Nanobody design against a phosphatase-like domain from Methylobacillus

A phenylalanine on one of the target's strands lies beside a helix, offering an aromatic ring at a site otherwise lined with aliphatic and polar side chains. The target is the beta-lactamase hydrolase-like, phosphatase-like domain-containing protein of Methylobacillus, possibly just one domain of it, and the binder is a nanobody. All structures and binding outcomes here are a model's predictions, not measurements.

Target sequence: MTLTTNTFSDKFSSCPQLTVEQVADAAAAGFKTIINNRPDGEGGAEQPRSEDIRQAAEAHGLRYVHIPVVPGQMTPAQVEELAALLPSLPTPILGFCKLGTRAVNIYQQALARSPQS

Starting nanobody: QVQLVESGGGSVQAGGSLRLSCAASGTKLIILAAGWFRQAPGKEREGVAALISFFGITYYADSVKGRFTVSLDNAKNTVYLQMNSLKPEDTALYYCAASFWVDTPNPFIGNFDYWGQGTQVTVSA

Modelled complex:
Amino acid sequence: MTLTTNTFSDKFSSCPQLTVEQVADAAAAGFKTIINNRPDGEGGAEQPRSEDIRQAAEAHGLRYVHIPVVPGQMTPAQVEELAALLPSLPTPILGFCKLGTRAVNIYQQALARSPQS
Amino acid sequence: QVQLVESGGGSVQAGGSLRLSCAASGTKLIILAAGWFRQAPGKEREGVAALISFFGITYYADSVKGRFTVSLDNAKNTVYLQMNSLKPEDTALYYCAASFWVDTPNPFIGNFDYWGQGTQVTVSA
């Protein structure tokens, strides 16, 4: 399997839904953190569960964060949760949801609220 | 405070070229959508070119297709408009607009969050 990503900076890229097998590709590409913004069950039985992706990420030494965002219903609390985590997350980060759009939007909002230098 | 700063405008003879630049400053946010708009005296502002970085999609007004190219340099957080084969009808005040959100596929219809002050392009016959 190949991993296709959208790169936005040296710290952040996004992609569509990862498979469990693609986690190894993400590690090989040099990502240090995976952020999952997709609620479990959204894509039915074919969608990998967050827990299965977490186990694969941790087996490859990656940090894993799950902040599920329902389409069109991103909340300030979700943004603040990510903003609080960002200073401690190793980069580069790979964020995903169904298409990657939620992942990049929450990342940008969290960056806007982060007081980092 | 986020600012969009246009540059590269000026006067040129018909058939010539200009490259407009639009740099985002005062932010660590990355431009995800951008557009160029223009307004000639006595006319309504019109969309000229736009891009949606996430989808790799560009849009061009029919009057500029094949002559103008919009692009984005993520490292400099700067949007460009390369204008070739310029015509007197291209004379206008050119505005840059940008968004830090993934927007709809047709940004000419959507609202942009930030706008520049404009740069004049004048094309003489």
């Amino acid at each position: 399997m190949t991993l296709t990503t959208n790169t936005f900076s040296d710290k952040f890229s996004s992609c569509p839904q990862l498979t469990v097998e693609q986690v190894a590709d993400a590690a090989a590409a040099g990502f240090k953190t995976i952020i999952n913004n997709r609620p479990d069950g959204e894509g039915g039985a074919e969608q990998p569960r967050s827990e299965d992706i977490r186990q694969a990420a941790e087996a490859h030494g990656l940090r894993y964060v799950h902040i599920p965002v329902v389409p069109g219903q991103m909340t300030p609390a979700q943004v603040e949760e990510l903003a609080a985590l960002l200073p401690s997350l190793p980069t580069p980060i790979l964020g995903f949801c169904k298409l990657g759009t939620r992942a990049v939007n929450i990342y940008q909002q969290a960056l806007a609220r982060s007081p980092q230098s | 405070q986020v600012q969009l700063v246009e540059s590269g405008g000026g006067s040129v003879q018909a058939g010539g070229s200009l490259r407009l630049s639009c740099a985002a400053s005062g932010t660590k946010l990355i431009i995800l959508a951008a557009g160029w708009f223009r307004q000639a005296p006595g006319k309504e502002r019109e969309g000229v070119a736009a891009l949606i970085s996430f989808f790799g999609i560009t849009y061009y007004a029919d009057s500029v297709k094949g002559r103008f190219t919009v692009s984005l340099d993520n490292a400099k957080n700067t949007v460009y408009l390369q204008m070739n084969s310029l015509k007197p009808e291209d004379t206008a005040l050119y505005y840059c607009a940008a968004s830090f959100w993934v927007d709809t596929p047709n940004p000419f219809i959507g609202n942009f969050d930030y706008w520049g002050q404009g740069t004049q392009v004048t094309v003489s016959a």

Numbering is sequential along each chain and follows no antibody scheme. The phenylalanine is target Phe8, and the helix carries Thr101, Val104, Asn105, Gln108 and Ala112, with Leu99 and Gly100 in the loop before it. At the start, the nanobody's CDR1 meets Phe8 and the later helix turns, CDR2 reaches the strand, loop and first turn, and CDR3 lies against the helix. Every change is in the binder, and each mutant is made from and compared with the current lead, initially the starting nanobody.

1. Leu29→Val + Leu32→Met alters two CDR1 leucines. Leu29 rests against target Gln108, Leu111 and Ala112, and Leu32 against Phe8, Val104 and Gln108. The pair is predicted to weaken binding, and the model cannot place the mutant with confidence. Both replacements remain hydrophobic, so shape may be the problem: valine is shorter than leucine, and methionine is unbranched and more flexible. Either could be responsible.

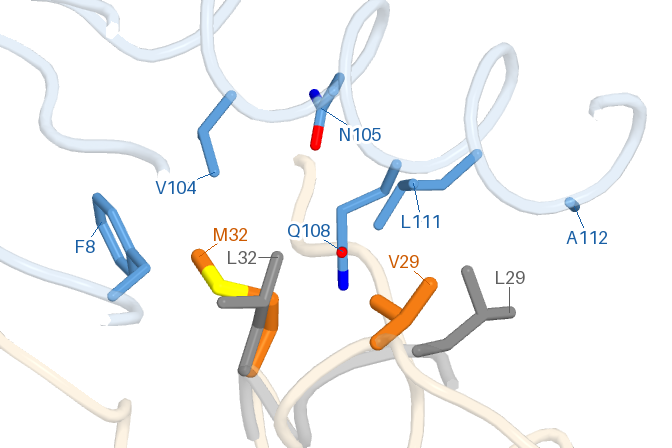
Leu32→Met and Leu29→Val laid onto the earlier pose, with old side chains in gray, new ones in orange, and target residues including Phe8, Val104 and Gln108 in blue. Throughout, dashed lines are the polar contacts of just the one model drawn; only those that persist from model to model count as bonds in the text.

2. Leu29→Val + Val102→Met combines the same CDR1 change with one in CDR3, where Val102 touches target Thr101 and forms a backbone hydrogen bond to Asn105. Computed binding goes down sharply. No reliable complex emerges. A longer side chain at 102 might push that backbone away from the helix, but its effect cannot be separated from the shortening at 29.

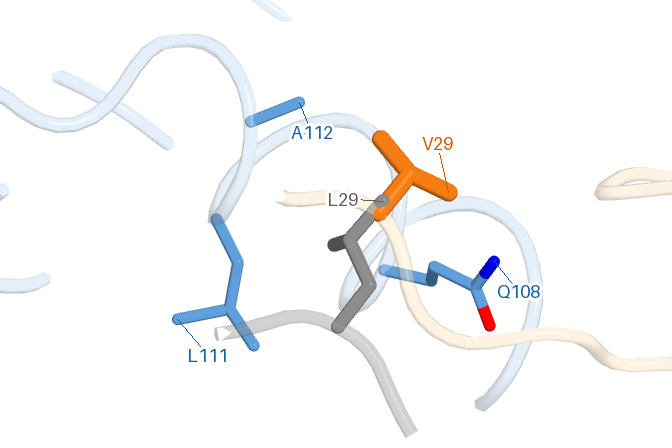
Leu29→Val beside target Gln108, Leu111 and Ala112.

3. Leu29→His + Ile30→Ser replaces the leucine on the target helix and its neighbor, which leans on target Phe8 and hydrogen-bonds to Gln108 through its backbone. This mutant is far less likely to bind, by the model, and its position on the target is uncertain. Making two adjacent side chains polar plausibly removes too much of the nonpolar surface that CDR1 buries.

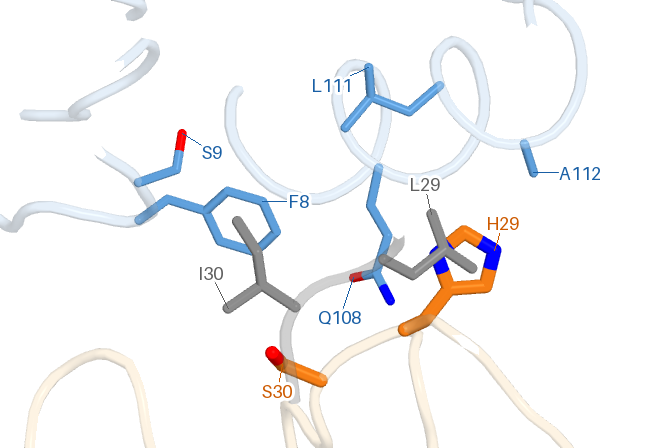
Leu29→His and Ile30→Ser near target Phe8, Gln108, Leu111 and Ala112.

4. Phe100→Leu changes a CDR3 residue that only grazes target Gln108. The mutant ranks much lower, with no dependable binding geometry. So faint a contact does not explain so large a loss. The ring may instead support the binder's own loops, a job that a smaller aliphatic side chain could do poorly.

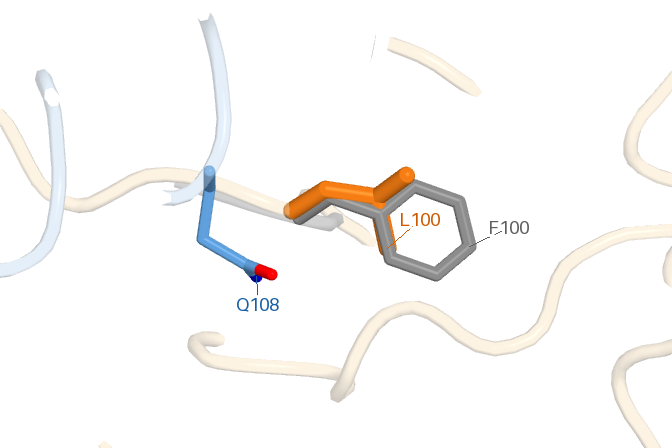
Phe100→Leu next to target Gln108.

5. Leu29→Met tests the CDR1 contact with target Gln108, Leu111 and Ala112 on its own. Predicted binding is essentially unchanged, and the current lead stays. Met29 still reaches Gln108 and Ala112 but not Leu111, while binder Ile30 loses its contact with Phe8. In this setting, a flexible hydrophobic chain of similar size appears to be an adequate substitute.

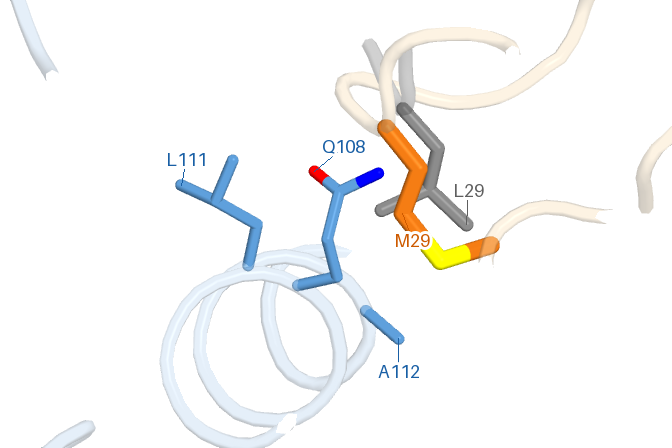
Leu29→Met with target Gln108, Leu111 and Ala112.

6. Lys28→Arg + Leu32→Ile makes two conservative CDR1 changes. Lys28 touches target Leu111, and Leu32 sits against Phe8, Val104 and Gln108. The mutant ranks about level with the current lead and is not carried forward. Arg28 hydrogen-bonds to the backbone of target Leu111 and Ser114 and lies against Leu111 and Gln116, while Ile32 keeps Phe8 and Val104 but gives up Gln108. A gain may offset a loss, or both may matter little; bonds at an exposed edge compete with water and often add little.

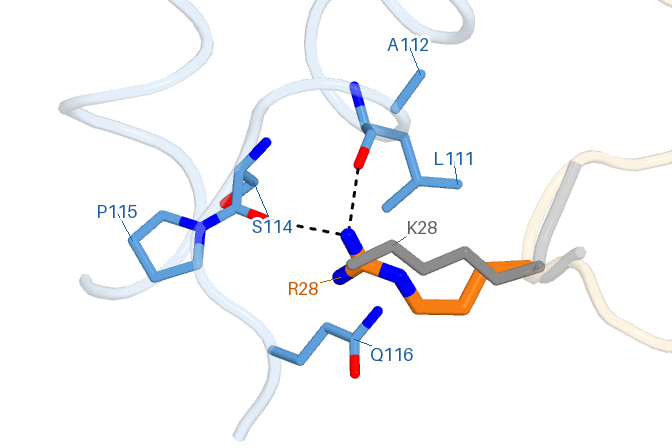
Lys28→Arg beside target Leu111, Ser114 and Gln116.

7. Leu32→His + Phe100→Tyr involves the leucine against target Phe8, Val104 and Gln108 and the ring that brushes Gln108. The combination is computed to be strongly unfavorable, and the model settles on no clear complex. Histidine brings polar atoms to a largely nonpolar patch, and tyrosine's hydroxyl needs both room and a partner. Either could account for the loss.

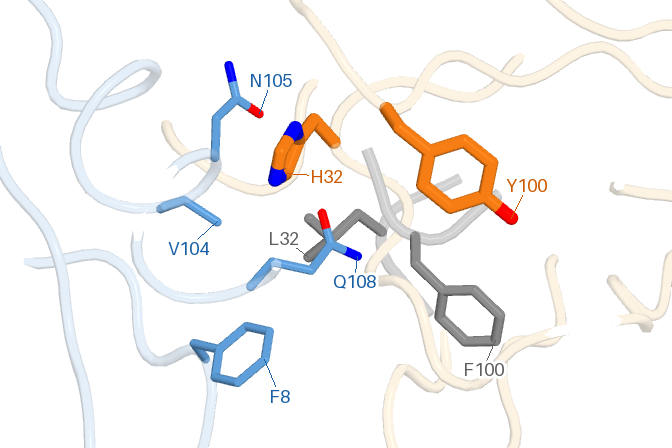
Leu32→His and Phe100→Tyr with target Phe8, Val104, Asn105 and Gln108.

8. Leu29→Val + Phe100→Glu shortens the residue on target Gln108, Leu111 and Ala112 and puts an acid in place of the ring near Gln108. Binding is predicted to weaken greatly, leaving no trustworthy pose. Glutamate would be a poor substitute if Phe100 supports the loops from a sheltered position. However, Val29 also appears in mutants 1 and 2 and may share the blame.

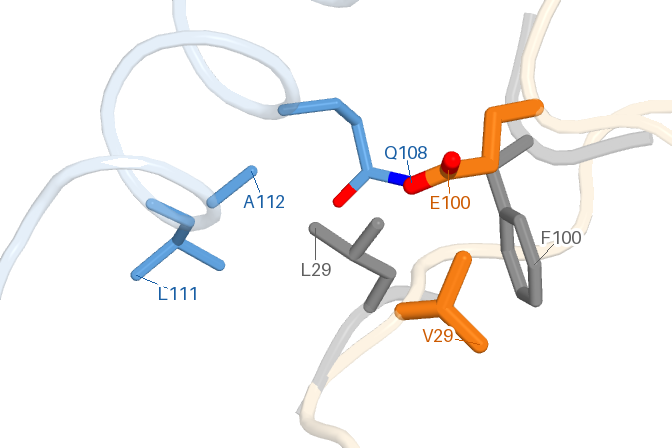
Leu29→Val and Phe100→Glu laid onto the earlier pose near target Gln108, Leu111 and Ala112.

9. Ile30→Thr + Phe55→Met spans CDR1 and CDR2. Ile30 contacts target Phe8 and has a backbone hydrogen bond to Gln108, whereas Phe55 only skims Thr101. Computed binding goes up, and this mutant becomes the current lead. Thr30 keeps the hydrogen bond without the Phe8 contact, and Met55 lightly touches target Asn6, Leu99 and Thr101. Elsewhere, binder Trp101 gains target Met74, Leu29 loses Ala112 and Phe54 loses Gly100. The nanobody seems to settle differently, though the contacts neither explain the gain clearly nor assign it to one change.

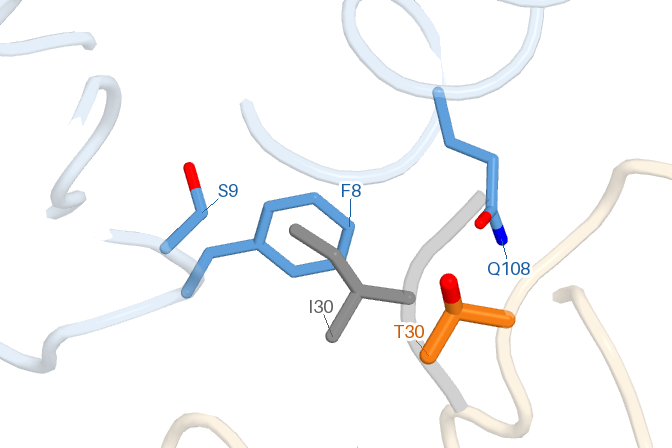
Ile30→Thr beside target Phe8, Ser9 and Gln108.

10. Lys28→Ile changes a CDR1 residue that now makes only marginal contact with target Ala112. The mutant ranks lower. Ile28 sits more firmly against Ala112, but binder Trp101 loses its contact with target Gln109. This edge position may be better served by a long, solvent-friendly side chain, which would also fit the tolerance of arginine in mutant 6.

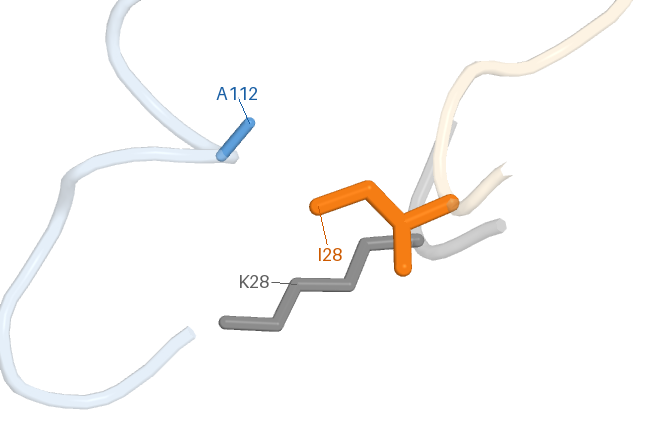
Lys28→Ile next to target Ala112.

11. Phe54→Trp enlarges a CDR2 ring that, in the current lead, rests on target Thr101 and Val104. The change is predicted to strengthen binding and is carried forward. Trp54 keeps those partners, extends to Asn6, Thr7 and Phe8, and hydrogen-bonds to Ser14, although binder Trp101 loses Gln109. The indole probably spans the space between helix and strands better, and its NH supplies a donor that phenylalanine lacks. Here the gain belongs to a single change.

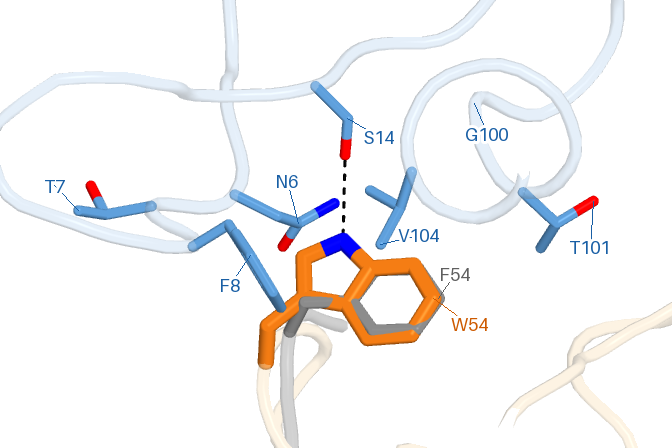
Phe54→Trp among target Asn6, Thr7, Phe8, Ser14, Thr101 and Val104.

12. Pro107→Asn changes a CDR3 residue with no persistent target contact. By the model, the mutant is much less likely to bind. Asn107 also stays clear of the target, and binder Pro105 picks up a contact with target Thr101, so the contacts do not account for the drop. Proline restricts the backbone and may hold CDR3 in a shape suited to the helix.

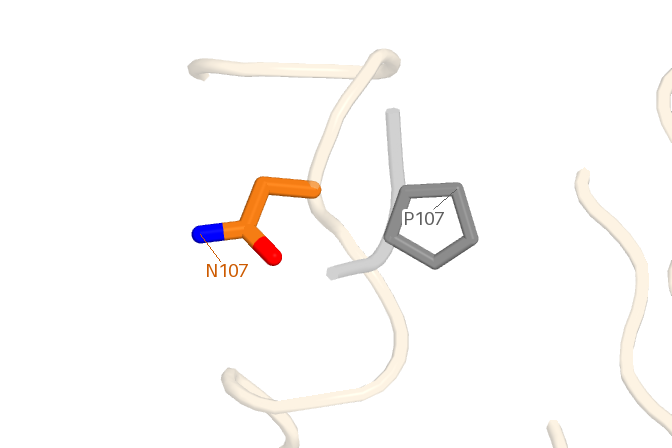
Pro107→Asn, with no target residue close enough to be drawn.

13. Leu29→Met returns in a different background, where the leucine touches only target Gln108. Computed binding falls steeply. Met29 still touches Gln108, so no lost contact explains it. Since the same change is neutral in mutant 5, its effect evidently depends on the rest of the binder; the changes at 30, 54 and 55 may leave CDR1 less room to adjust.

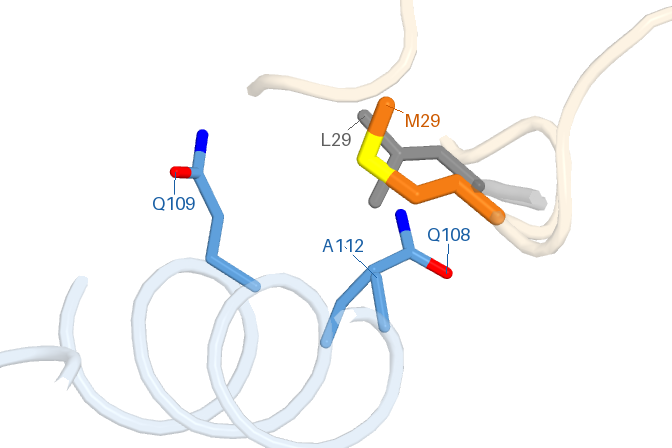
Leu29→Met with target Gln108, Gln109 and Ala112.

14. Trp54→Phe + Met55→Phe restores the starting CDR2. Trp54 contacts target Asn6, Thr7, Phe8, Thr101 and Val104 and hydrogen-bonds to Ser14, while Met55 lies against Asn6. The mutant ranks far lower. Phe54 keeps Asn6, Thr101 and Val104 and adds Leu99 and Gly100, but loses Thr7, Phe8 and the Ser14 bond; Phe55 moves to Thr101. Binder Thr30 gains Phe8 and Trp101 regains Gln109, while Pro105 loses Leu99. Giving up the indole's hold on the strands probably explains part of the loss, consistent with mutant 11.

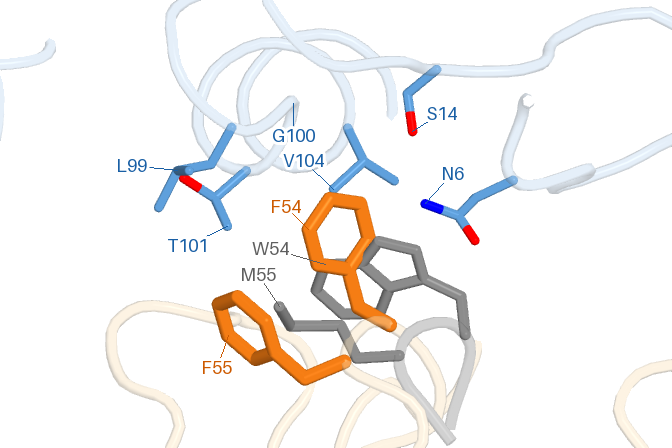
Trp54→Phe and Met55→Phe, with the old binder laid onto the new pose, near target Asn6, Ser14, Leu99, Thr101 and Val104.

15. Ile52→Asn + Trp54→Phe pairs a CDR2 residue that has no lasting target contact with the tryptophan bridging the target's strands and helix. The pair is computed to be highly unfavorable, and the model finds no convincing placement. Phenylalanine at 54 is already known to rank below tryptophan. Asn52 may additionally disturb the loop's hydrophobic support, but it is never tested alone.

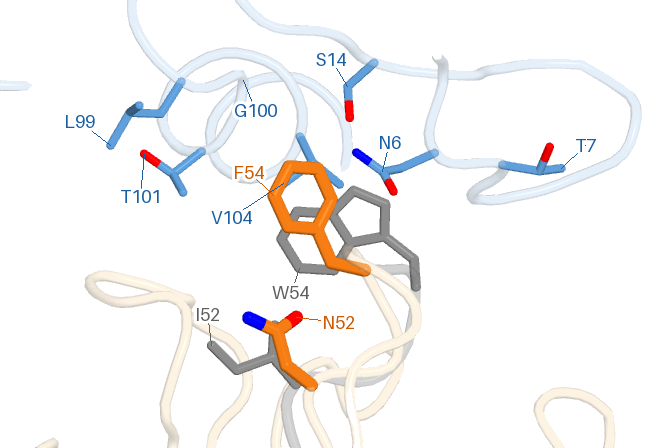
Trp54→Phe and Ile52→Asn near target Asn6, Thr7, Ser14, Thr101 and Val104.

16. Thr30→Arg + Pro105→Leu changes the CDR1 residue whose backbone bonds to target Gln108 and a CDR3 residue resting on target Leu99. This mutant is more likely to bind, by the model, and becomes the current lead. Arg30 preserves the Gln108 bond, lies along Phe8 and hydrogen-bonds to the Phe8 backbone, while Leu105 keeps the Leu99 contact. Arginine's long chain and polar tip appear well matched to a ring with an accessible backbone, but the leucine may contribute too.

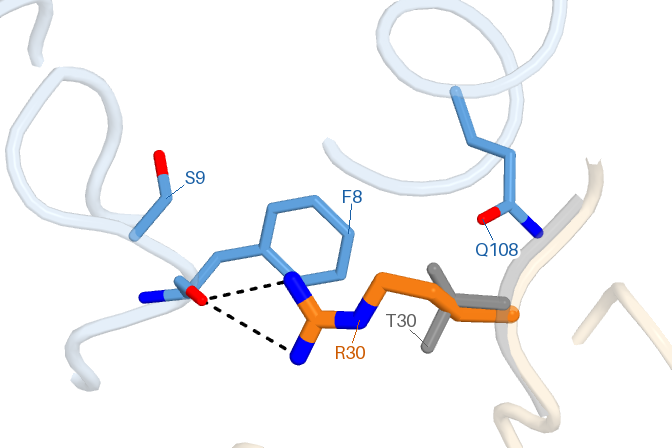
Thr30→Arg beside target Phe8, Ser9 and Gln108.

17. Arg30→Lys + Leu32→Arg changes two CDR1 residues that meet target Phe8 and Gln108, with Leu32 also covering Val104. The pair is predicted to weaken binding severely, and no well-defined complex remains. Burying a charge against Phe8 and Val104 is a likely cost. Lysine may also reproduce arginine's hydrogen bonding poorly, though the two effects cannot be separated.

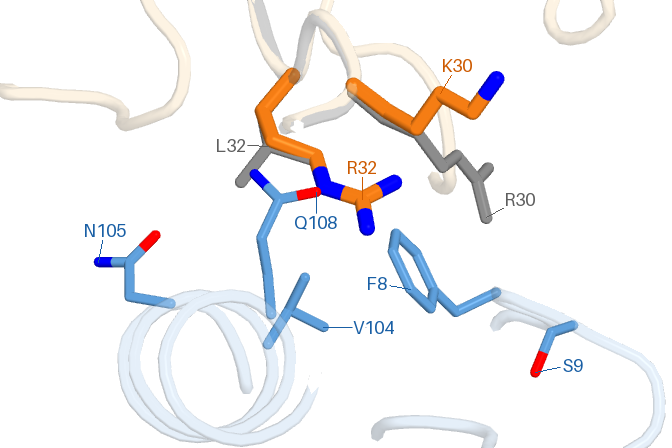
Leu32→Arg and Arg30→Lys laid onto the earlier pose near target Phe8, Val104 and Gln108.

18. Leu29→Asn + Leu32→Asn replaces the leucine on target Gln108 and the one on Phe8, Val104 and Gln108. Computed binding drops by a wide margin, and the pose becomes uncertain. Asparagine roughly shares leucine's branched outline but is polar, which suggests that at least one of these positions needs hydrophobic character as well as shape.

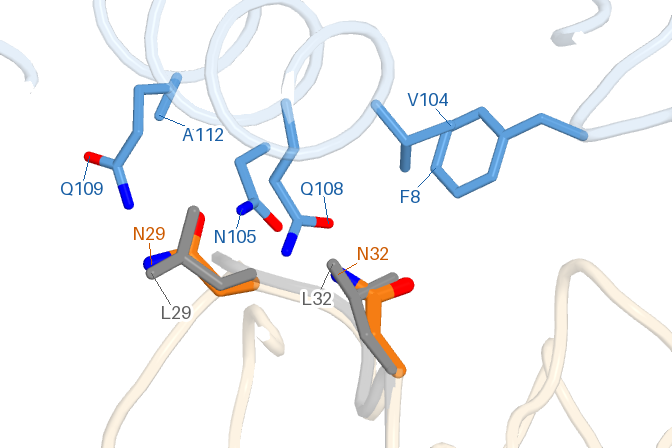
Leu32→Asn and Leu29→Asn laid onto the earlier pose near target Phe8, Val104, Gln108 and Ala112.

The best design overall is mutant 16, which ranks far above the start and has a confidently predicted interface. Relative to the starting nanobody, it carries Ile30→Arg + Phe54→Trp + Phe55→Met + Pro105→Leu.

Final nanobody: QVQLVESGGGSVQAGGSLRLSCAASGTKLRILAAGWFRQAPGKEREGVAALISWMGITYYADSVKGRFTVSLDNAKNTVYLQMNSLKPEDTALYYCAASFWVDTLNPFIGNFDYWGQGTQVTVSA

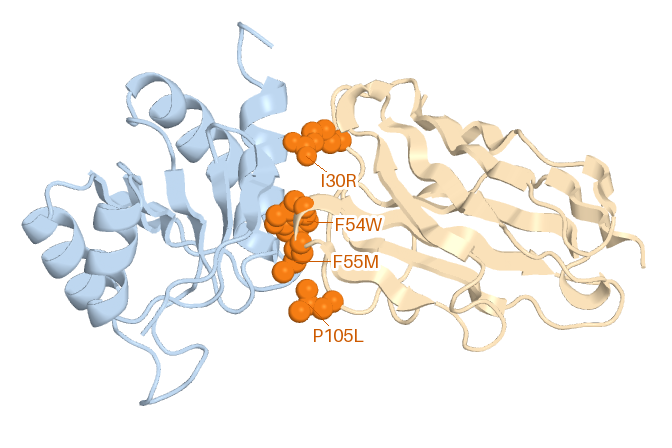
The whole final complex, with the target in pale blue, the binder in pale orange and side chains that differ from the start as orange spheres.

The predictions favor a binder that covers target Phe8 and Val104 and secures the adjoining strands and helix with hydrogen bonds. The clearest preference is for tryptophan at binder position 54, reaching from Thr101 and Val104 to the strands and bonding to Ser14. Position 32 appears to need a branched hydrophobic side chain against Phe8 and Val104, and leucine is the safest choice at 29, against Gln108. Arginine at 30, methionine at 55 and leucine at 105 engage target Phe8, Asn6 and Leu99, respectively, though each enters as part of a pair. Along the helix, the final model has backbone hydrogen bonds from binder Arg30 and Phe100 to Gln108 and from Val102 to Asn105, with Trp101 resting on Asn105 and Val102 on Thr101.

The predictions argue against polar or charged residues at 29 and 32, although that evidence comes from paired changes, and against isoleucine at 28 or a return to phenylalanine at 54. They also favor keeping binder Phe100 and Pro107, whose computed importance far exceeds their direct contact with the target.